Mutating an antibody Fv against Perkinsus adenine phosphoribosyltransferase

The site on Perkinsus adenine phosphoribosyltransferase posed a problem of mixed chemistry: nonpolar side chains lay among charged and polar ones, spread over loops and helices. A binder had to cover the greasy parts without burying their polar neighbours unpartnered. All structures and binding changes described here were computed, not measured.

Target sequence: MNSLVSHPQLQRIARALPCVPFRGIDKFYDIQGLLSKPEIFQEAICLLEAKSRSLEPTAIVGIDARGFLLAAPIALRLGIPMVMARKAGKMPGCSHRSTYAKEYETGDSMEIQDGALNENDRVIIMDDLLATGGTMRAAASLVKEAGAKTVGYLCIVELDALKGRESLANLGGEVSCIVDQAVLDSLED

Starting Fv: VH: QVQLVQSGAEVKKPGSSVKVSCKASGGSFRNYVVHWVRQAPGQGLEWMGGILPILGSIDYNQRFKGRVTITADESTSTAYMELSSLRSEDTAVYYCARDLLPGTSLRSPAYWGQGTLVTVSS VL: DIVMTQTPLSLSVTPGQPASISCRSSQSLLNDDMLENLHWYLQKPGQSPQLLIYFGSFRASGVPDRFSGSGSGTDFTLKISRVEAEDVGVYYCMQSLERPFTFGQGTKLEIK

Predicted structure:
């Protein structure tokens, strides 16, 4: 996040993202921890809202499924539409599709409802986690096919080592995430 | 600058046990998996297991199940590997290695200790 | 267990020339996050392994850009665009998709 957000505030939000046991030594971040703490969830939403407002968006695209949980409250607070980017074939009237790059499965695709965006739209794309950036790149391709412009990519957690921010750099739009590896590493101090 | 410092070399008799320590500094300890990997003289690398300190969860390579015990002490940022019922073929350098990424299921041992030579001889 | 097979097992290279090392897995290393769970290490003489490449193609911090990783599924390649004297050692690939995690046999790189 930007210079207006103090390091202690980032630590509070990061502490609300529990590492949930999965299998043996595996774990993953669970947005449920944030959702279960309304005061901290509101703080995260306020940070994302402030950043979103600075980009002057006309719509928020949320990525299936946890991106919806961020996009909806922020779109509501900004007074602008929320648009779902969902797995292919789940939405009526969809005519805009993007297929992942060659390293992704053929037929894995993302779609938005036809007519949800137009050439006058300034779009922010939201998800809970930025890893390689592949999902956000697919959503940005759909926004472009609808004739709209992506002005930002917002997330809660960025896994810096996977270079998602860099993979988005050539598409236009600003990348902002609340929590990165440095913030996560500081929690034990 | 994540650093892992291991305990010193040991010479052991067959049938005994050895416990190797691995002290981490320069980063978070509890949120990262610490792996144990061994290398017999002139041989390749063999993964033995790993521990995630925050959860206390452990995975063992089944080849060592029953003889290896992996533990961690968060208060000292130290991981331990104990190998019991030692045999001459357990002579090896034992490495600890910490993962690159916290809080995920993505394993990529990145920061390695200097290694601990364990020699098993009669 | 996933078997990791490296070729060649030994490589002798004139300084300044390229080198290429292949690693083949017995099954695909691609996970649900679309990441290749394949890593490359260099063990210089008398030293611990050091991470060069993680998840197939990401270069670790401090690793020169003459090192690159590529490949997908079951076939992976480590390339050194111009070999230098400091690159001498044994190169290992490792998979981290399934327990137990396994390494290739190693490829010894020497300077002619």
């Amino acid at each position: 996040m930007n210079s207006l957000v103090s390091h202690p505030q980032l630590q509070r939000i990061a502490r609300a993202l529990p590492c949930v046991p999965f299998r043996g030594i595996d774990k993953f971040y669970d947005i449920q921890g944030l959702l279960s703490k309304p005061e901290i969830f509101q703080e995260a939403i306020c940070l994302l809202e402030a950043k979103s407002r600075s980009l002057e968006p006309t719509a928020i695209v949320g990525i299936d499924a946890r991106g919806f949980l961020l996009a909806a409250p922020i779109a509501l607070r900004l007074g602008i539409p929320m648009v779902m980017a969902r797995k292919a074939g789940k939405m009526p009237g969809c005519s805009h599709r993007s297929t992942y790059a060659k390293e992704y499965e053929t037929g894995d695709s993302m779609e938005i409802q036809d007519g949800a965006l137009n050439e006058n739209d300034r779009v922010i794309i939201m998800d809970d986690l930025l890893a390689t950036g592949g999902t956000m790149r697919a959503a940005a391709s759909l926004v472009k096919e609808a004739g709209a412009k992506t002005v930002g990519y917002l997330c809660i957690v960025e896994l810096d080592a996977l270079k998602g921010r860099e993979s988005l750099a050539n598409l236009g739009g600003e990348v902002s995430c609340i929590v990165d590896q440095a913030v996560l590493d500081s929690l034990e101090d | 600058q994540v650093q892992l410092v291991q305990s010193g070399a040991e010479v052991k008799k067959p049938g005994s046990s050895v416990k190797v320590s691995c002290k981490a500094s320069g980063g978070s300890f509890r949120n990262y998996v610490v792996h144990w990997v061994r290398q017999a003289p002139g041989q390749g690398l063999e993964w033995m297991g790993g521990i995630l300190p925050i959860l206390g969860s452990i995975d063992y390579n089944q080849r060592f199940k029953g003889r290896v015990t992996i533990t961690a002490d968060e208060s000292t940022s130290t991981a331990y590997m104990e190998l019991s019922s030692l045999r001459s073929e357990d002579t090896a350098v034992y490495y600890c290695a910490r993962d690159l990424l916290p809080g995920t299921s993505l394993r990529s041992p990145a920061y390695w200790g200097q290694g601990t030579l364990v020699t098993v001889s009669s | 267990d996933i078997v990791m097979t490296q070729t060649p097992l030994s490589l002798s290279v004139t300084p300044g020339q390229p080198a290429s090392i292949s690693c083949r897995s017995s099954q695909s290393l691609l996970n649900d996050d679309m990441l290749e769970n394949l890593h490359w290490y260099l063990q210089k003489p008398g030293q611990s392994p050091q991470l060069l490449i993680y998840f197939g193609s990401f270069r670790a911090s401090g690793v020169p850009d003459r090192f690159s990783g590529s490949g997908s599924g079951t076939d992976f390649t480590l390339k050194i665009s111009r070999v230098e004297a400091e690159d001498v050692g044994v190169y290992y690939c490792m998979q981290s998709l399934e327990r137990p995690f396994t390494f290739g046999q190693g490829t010894k790189l020497e300077i002619k």

HC and LC mark the binder's heavy and light chains, each numbered sequentially and not by an antibody scheme. Every variant was made from, and compared with, the baseline, meaning the best design up to that point.

1. HC L101H, in CDR-H3, decreased predicted affinity. Histidine put a polar ring in place of a purely nonpolar side chain. Neither the starting design nor the variant could be placed reliably on the target, so no contact could account for the drop.

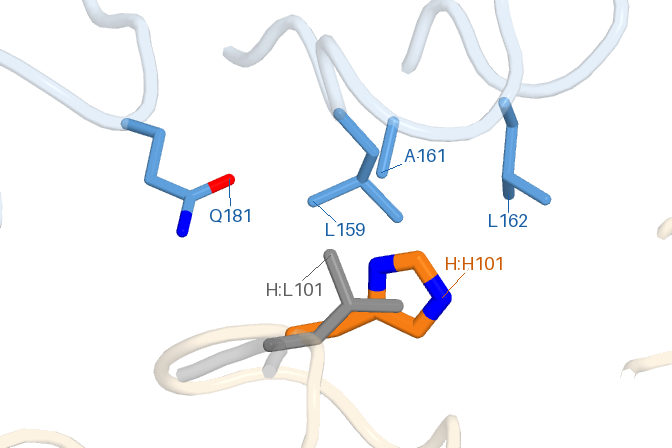
HC L101H with target L159, A161, L162 and Q181, the old side chain in gray, the new one in orange and target residues in blue. Throughout, dashed lines are the polar contacts of just the one model drawn; the description keeps to bonds found in a majority of the models.

2. HC P102L, one position further along, also lowered predicted affinity. Proline restricts the backbone, so leucine may have loosened CDR-H3, but the binding geometry was uncertain both before and after.

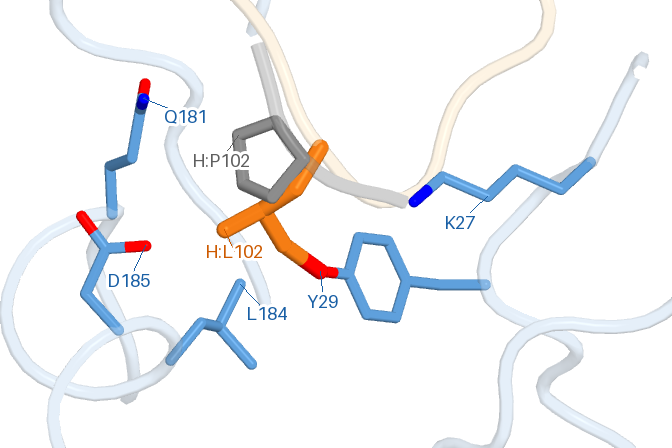
HC P102L with target K27, Y29, Q181, L184 and D185.

3. With HC L101Y, predicted affinity decreased. A large aromatic side chain did not substitute for leucine, and again there was no dependable pose to interpret.

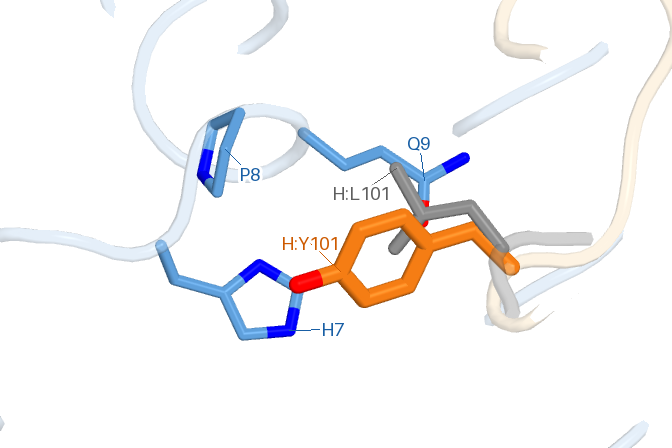
HC L101Y with target H7, P8 and Q9, the old binder laid onto the new pose.

4. HC L101D brought a decrease in predicted affinity, with the pose still unresolved. Histidine, tyrosine and aspartate all added polarity and changed the shape at this position, which suggested a preference for an aliphatic side chain. The starting design remained the baseline.

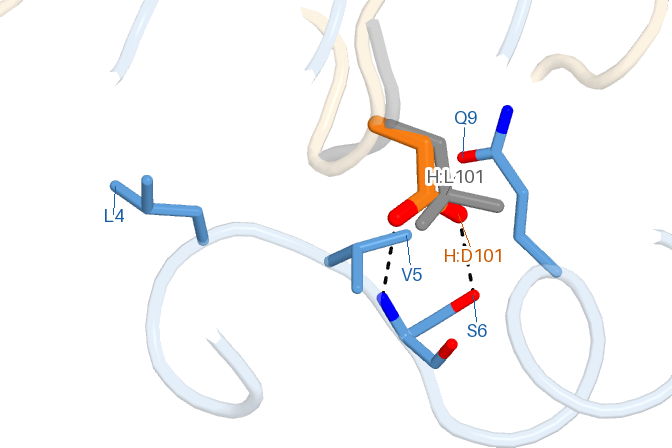
HC L101D with target L4, V5, S6 and Q9, the old binder superposed on the new pose.

5. LC R99S, in CDR-L3, increased predicted affinity and was carried forward. The complex now had an interpretable pose, yet the serine made no consistent contact with the target. The benefit therefore probably came from removing arginine's bulk or positive charge, though what the arginine had been doing was unknown.

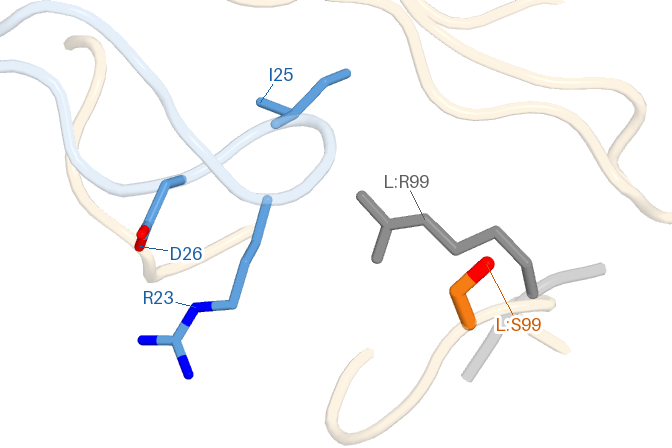
LC R99S with target R23, I25 and D26.

6. HC I54V, in CDR-H2, decreased predicted affinity relative to the new baseline. Isoleucine had rested against target F28, whereas valine, one carbon smaller, kept no lasting contact. HC T104 also lost its packing with target L159. The extra reach of isoleucine apparently mattered for meeting the aromatic ring.

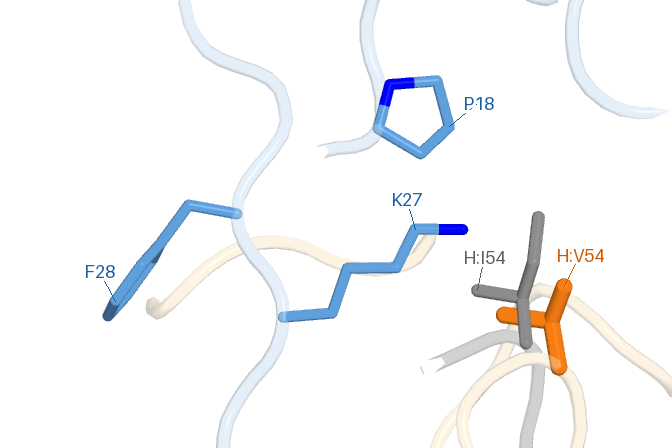
HC I54V with target P18, K27 and F28.

7. For LC M34Y, in CDR-L1, predicted affinity went down. Methionine had lain along target Y104, E105 and T106, and with tyrosine the Fv no longer had a reliable placement. A flexible, unbranched chain may have followed that stretch of the target better than a rigid ring could.

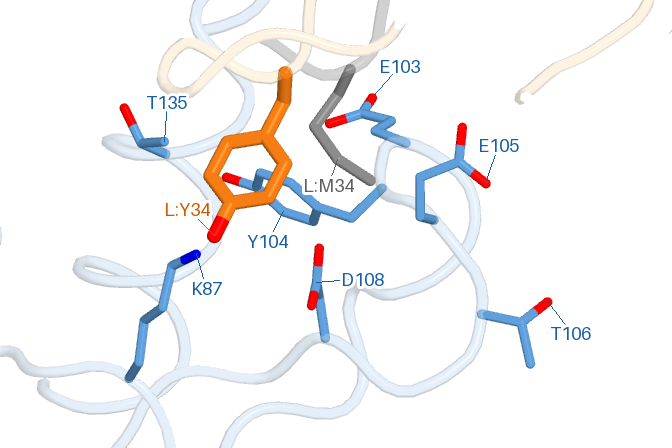
LC M34Y with target K87, E103, Y104, E105, T106, D108 and T135.

8. HC L106K, in CDR-H3, decreased predicted affinity. Leucine had only grazed target L159 and L162, but lysine left the whole pose uncertain. A plausible reason was the cost of pulling a charged amine out of water beside two nonpolar side chains.

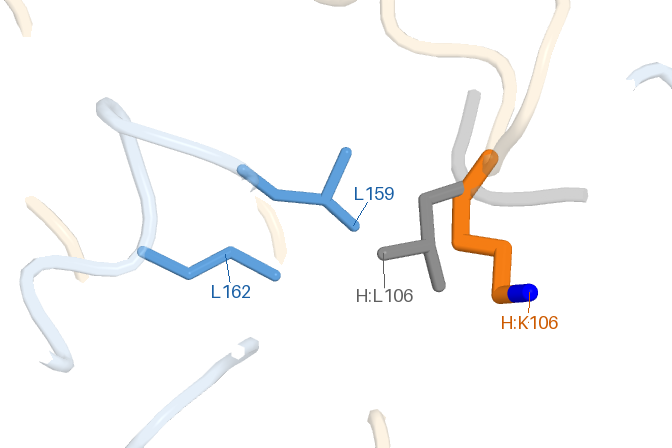
HC L106K with target L159 and L162.

9. HC G50Y, in CDR-H2, left predicted affinity essentially unchanged and was not kept. Glycine had brushed target I25, while tyrosine found no stable partner. Elsewhere HC R107 gained a salt bridge to target D26, but HC V33 and HC D59 came away from target I25, and HC L52 from target F28. The new ion pair and the lost packing may have roughly cancelled.

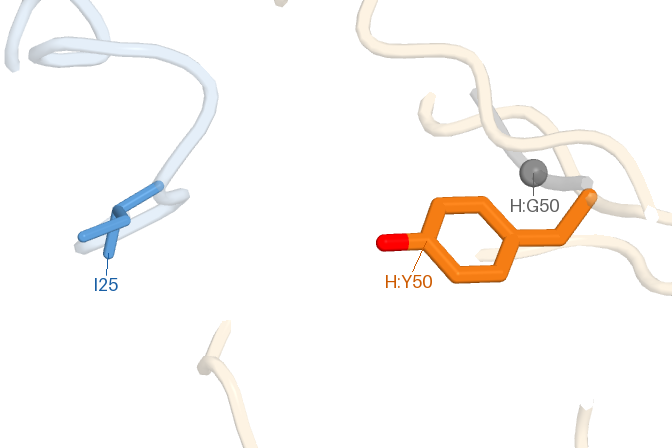
HC G50Y with target I25.

10. HC Y32H, in CDR-H1, raised predicted affinity and joined LC R99S in the baseline. Tyrosine had packed against and hydrogen-bonded to target D185; the shorter histidine bonded to target Q181 instead, and the pose shifted. HC S28 moved its packing from target D185 to L184 and gained a backbone hydrogen bond to target D185. In exchange, HC N31 lost its hydrogen bond to the backbone of target L184, and HC V33 left target I25. The smaller ring seemingly let the loop sit better against this helix.

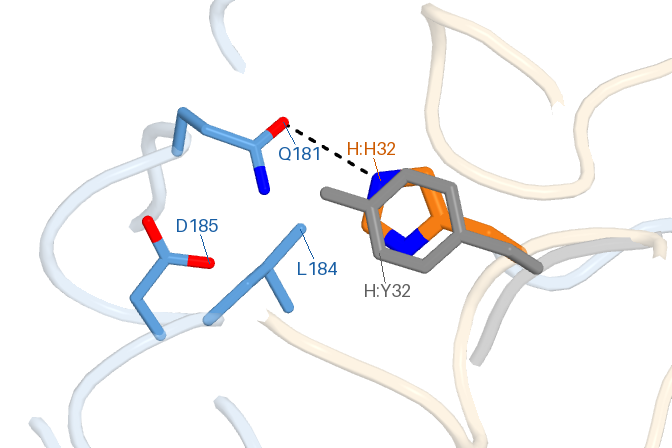
HC Y32H with target Q181, L184 and D185.

11. HC T104V, in CDR-H3, decreased predicted affinity. Valine kept threonine's contact with target L159 and added target Y29, while HC R30 reached target E188 and LC L35 reached target T132. These gains did not explain the result. Since the two side chains are nearly the same shape, the hydroxyl may have mattered for solvation or loop conformation.

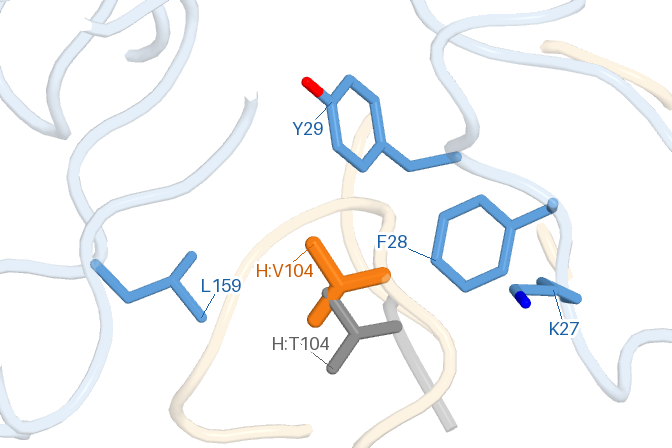
HC T104V with target K27, F28, Y29 and L159.

12. HC G103Y caused a large decrease in predicted affinity. This CDR-H3 glycine had made only slight contact with target Y29, and the variant had no trustworthy pose. Glycine permits close approach and unusual backbone angles, and tyrosine could have prevented either.

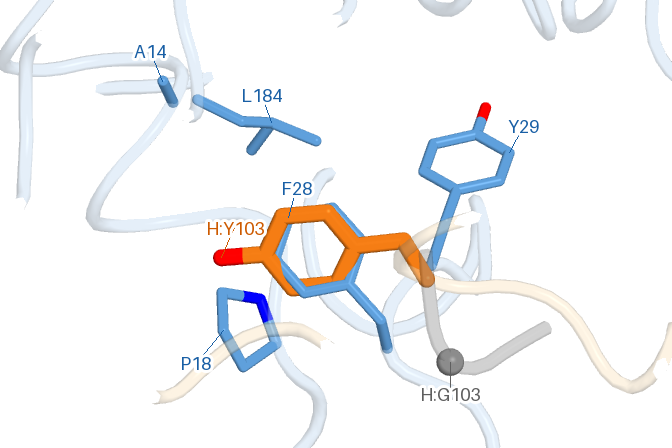
HC G103Y with target A14, P18, F28, Y29 and L184, the variant laid onto the earlier design's pose.

13. With HC G27Y, in CDR-H1, predicted affinity fell sharply. Glycine had been in marginal contact with target D185 and E188, and the tyrosine variant could not be positioned with confidence. The ring may have crowded the target or distorted the loop.

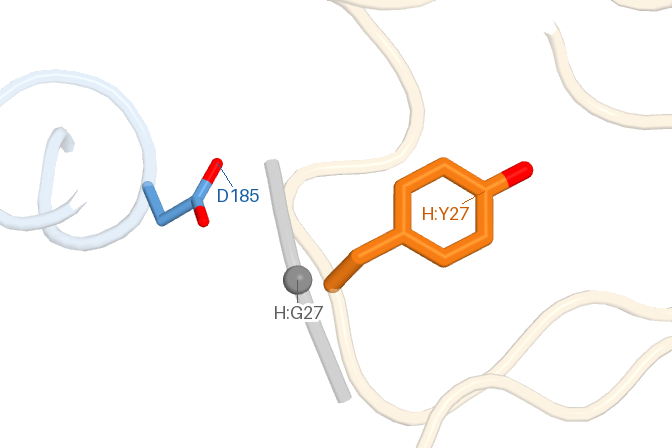
HC G27Y with target D185.

14. HC S28Y likewise decreased predicted affinity greatly. Serine had nestled against target L184, with a backbone hydrogen bond to target D185, whereas tyrosine gave no clear binding geometry. Such a bond needs the loop close to the target, which probably left little room for a bulky side chain.

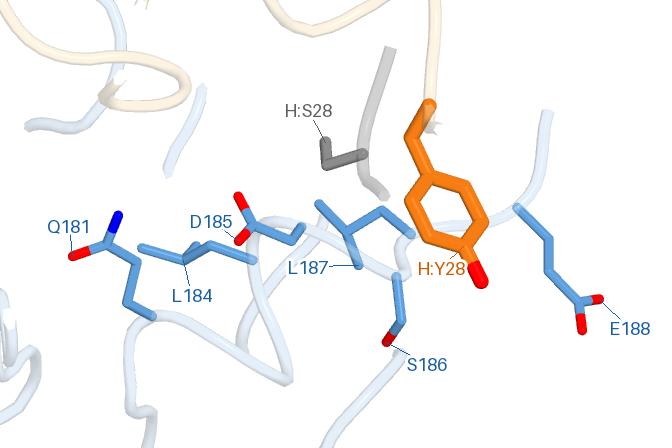
HC S28Y with target Q181, L184, D185, S186, L187 and E188.

15. HC R30N, also in CDR-H1, produced a steep drop in predicted affinity. Arginine had sat near target R15, so removing a like charge might have looked helpful, yet the pose became unreliable. That contact offered no explanation. Arginine may have supported the loop or been attracted to the target's acidic C-terminal end, but both ideas were speculative.

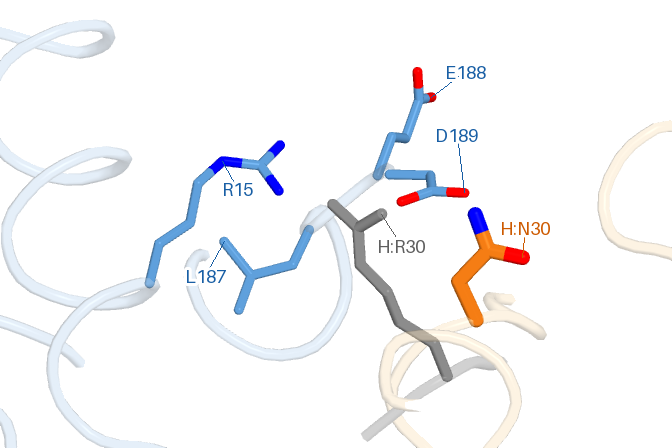
HC R30N with target R15, L187, E188 and D189.

16. HC L55F, in CDR-H2, increased predicted affinity and entered the baseline. Leucine had touched target C19 and P21; phenylalanine kept both and extended over target P18, V20 and F28. The pose shifted, bringing HC V33 and HC D59 back against target I25, and HC I54 against target F28. The broad ring appeared to cover this nonpolar loop more fully.

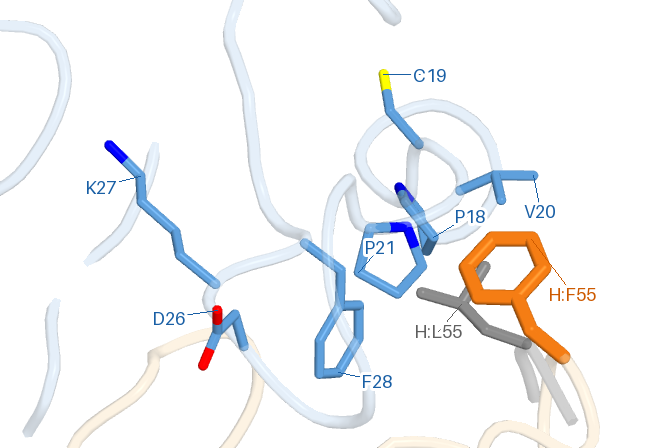
HC L55F with target P18, C19, V20, P21, D26, K27 and F28.

17. HC L52F, the same substitution in the same loop, decreased predicted affinity by a large margin. Leucine had packed against target F28, but phenylalanine lay against target K27 instead. CDR-H1 rearranged too: HC H32 switched its hydrogen bond from target Q181 to D185, and HC S28 left target L184 to pack on D185, its earlier hydrogen bond replaced by one between the backbones. The ring probably did not fit leucine's space and displaced the Fv.

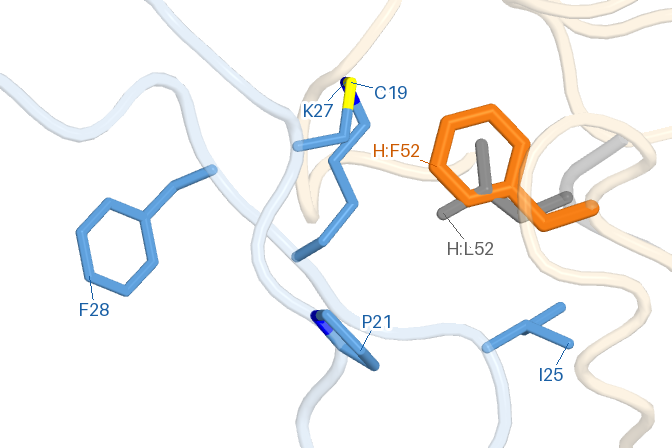
HC L52F with target C19, P21, I25, K27 and F28.

The best design of the series combined HC Y32H/L55F with LC R99S. Its predicted affinity was far higher than that of the start, and its interface was modelled with moderate confidence.

Final Fv: VH: QVQLVQSGAEVKKPGSSVKVSCKASGGSFRNHVVHWVRQAPGQGLEWMGGILPIFGSIDYNQRFKGRVTITADESTSTAYMELSSLRSEDTAVYYCARDLLPGTSLRSPAYWGQGTLVTVSS VL: DIVMTQTPLSLSVTPGQPASISCRSSQSLLNDDMLENLHWYLQKPGQSPQLLIYFGSFRASGVPDRFSGSGSGTDFTLKISRVEAEDVGVYYCMQSLESPFTFGQGTKLEIK

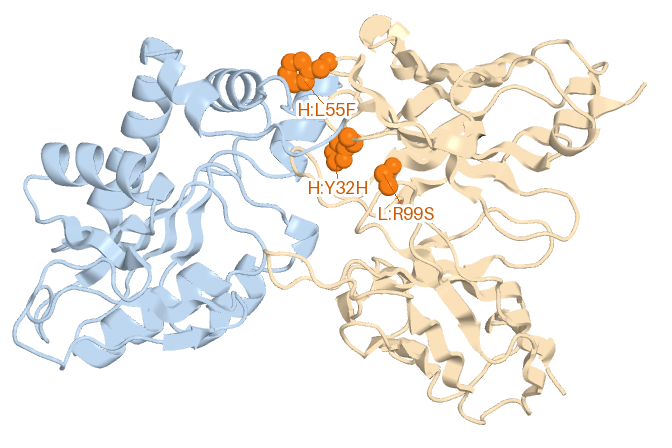
The whole final complex, with the target in pale blue, the binder in pale orange, and HC Y32H/L55F and LC R99S as orange spheres.

The predictions favored closely sized nonpolar side chains against the target loop from P18 to F28: an aromatic ring at HC 55, isoleucine over valine at HC 54, and leucine over phenylalanine at HC 52. Against target Q181, L184 and D185, they favored a compact CDR-H1, with glycine at HC 27, serine at HC 28 and a hydrogen-bonding histidine at HC 32. Arginine was preferred at HC 30, for unclear reasons.

CDR-H3 fared best unchanged. In the final model HC L101 met target L162, HC P102 lay against target Y29, L159 and L184, HC G103 formed backbone-to-backbone hydrogen bonds with target F28 and Y29, and HC T104 touched target L159. On the light chain, the predictions favored flexible methionine at LC 34 beside target E105 and T106, and small, neutral serine at LC 99. LC Y54, F55 and F58 covered target A161 to K163, although they were never varied.

The changes to avoid, by these predictions, were bulky rings at HC 27, 28, 52 and 103, polar or charged replacements for the leucines at HC 101 and 106, and loss of the hydroxyl at HC 104. Added bulk paid off only at HC 55, where there was more nonpolar surface to cover.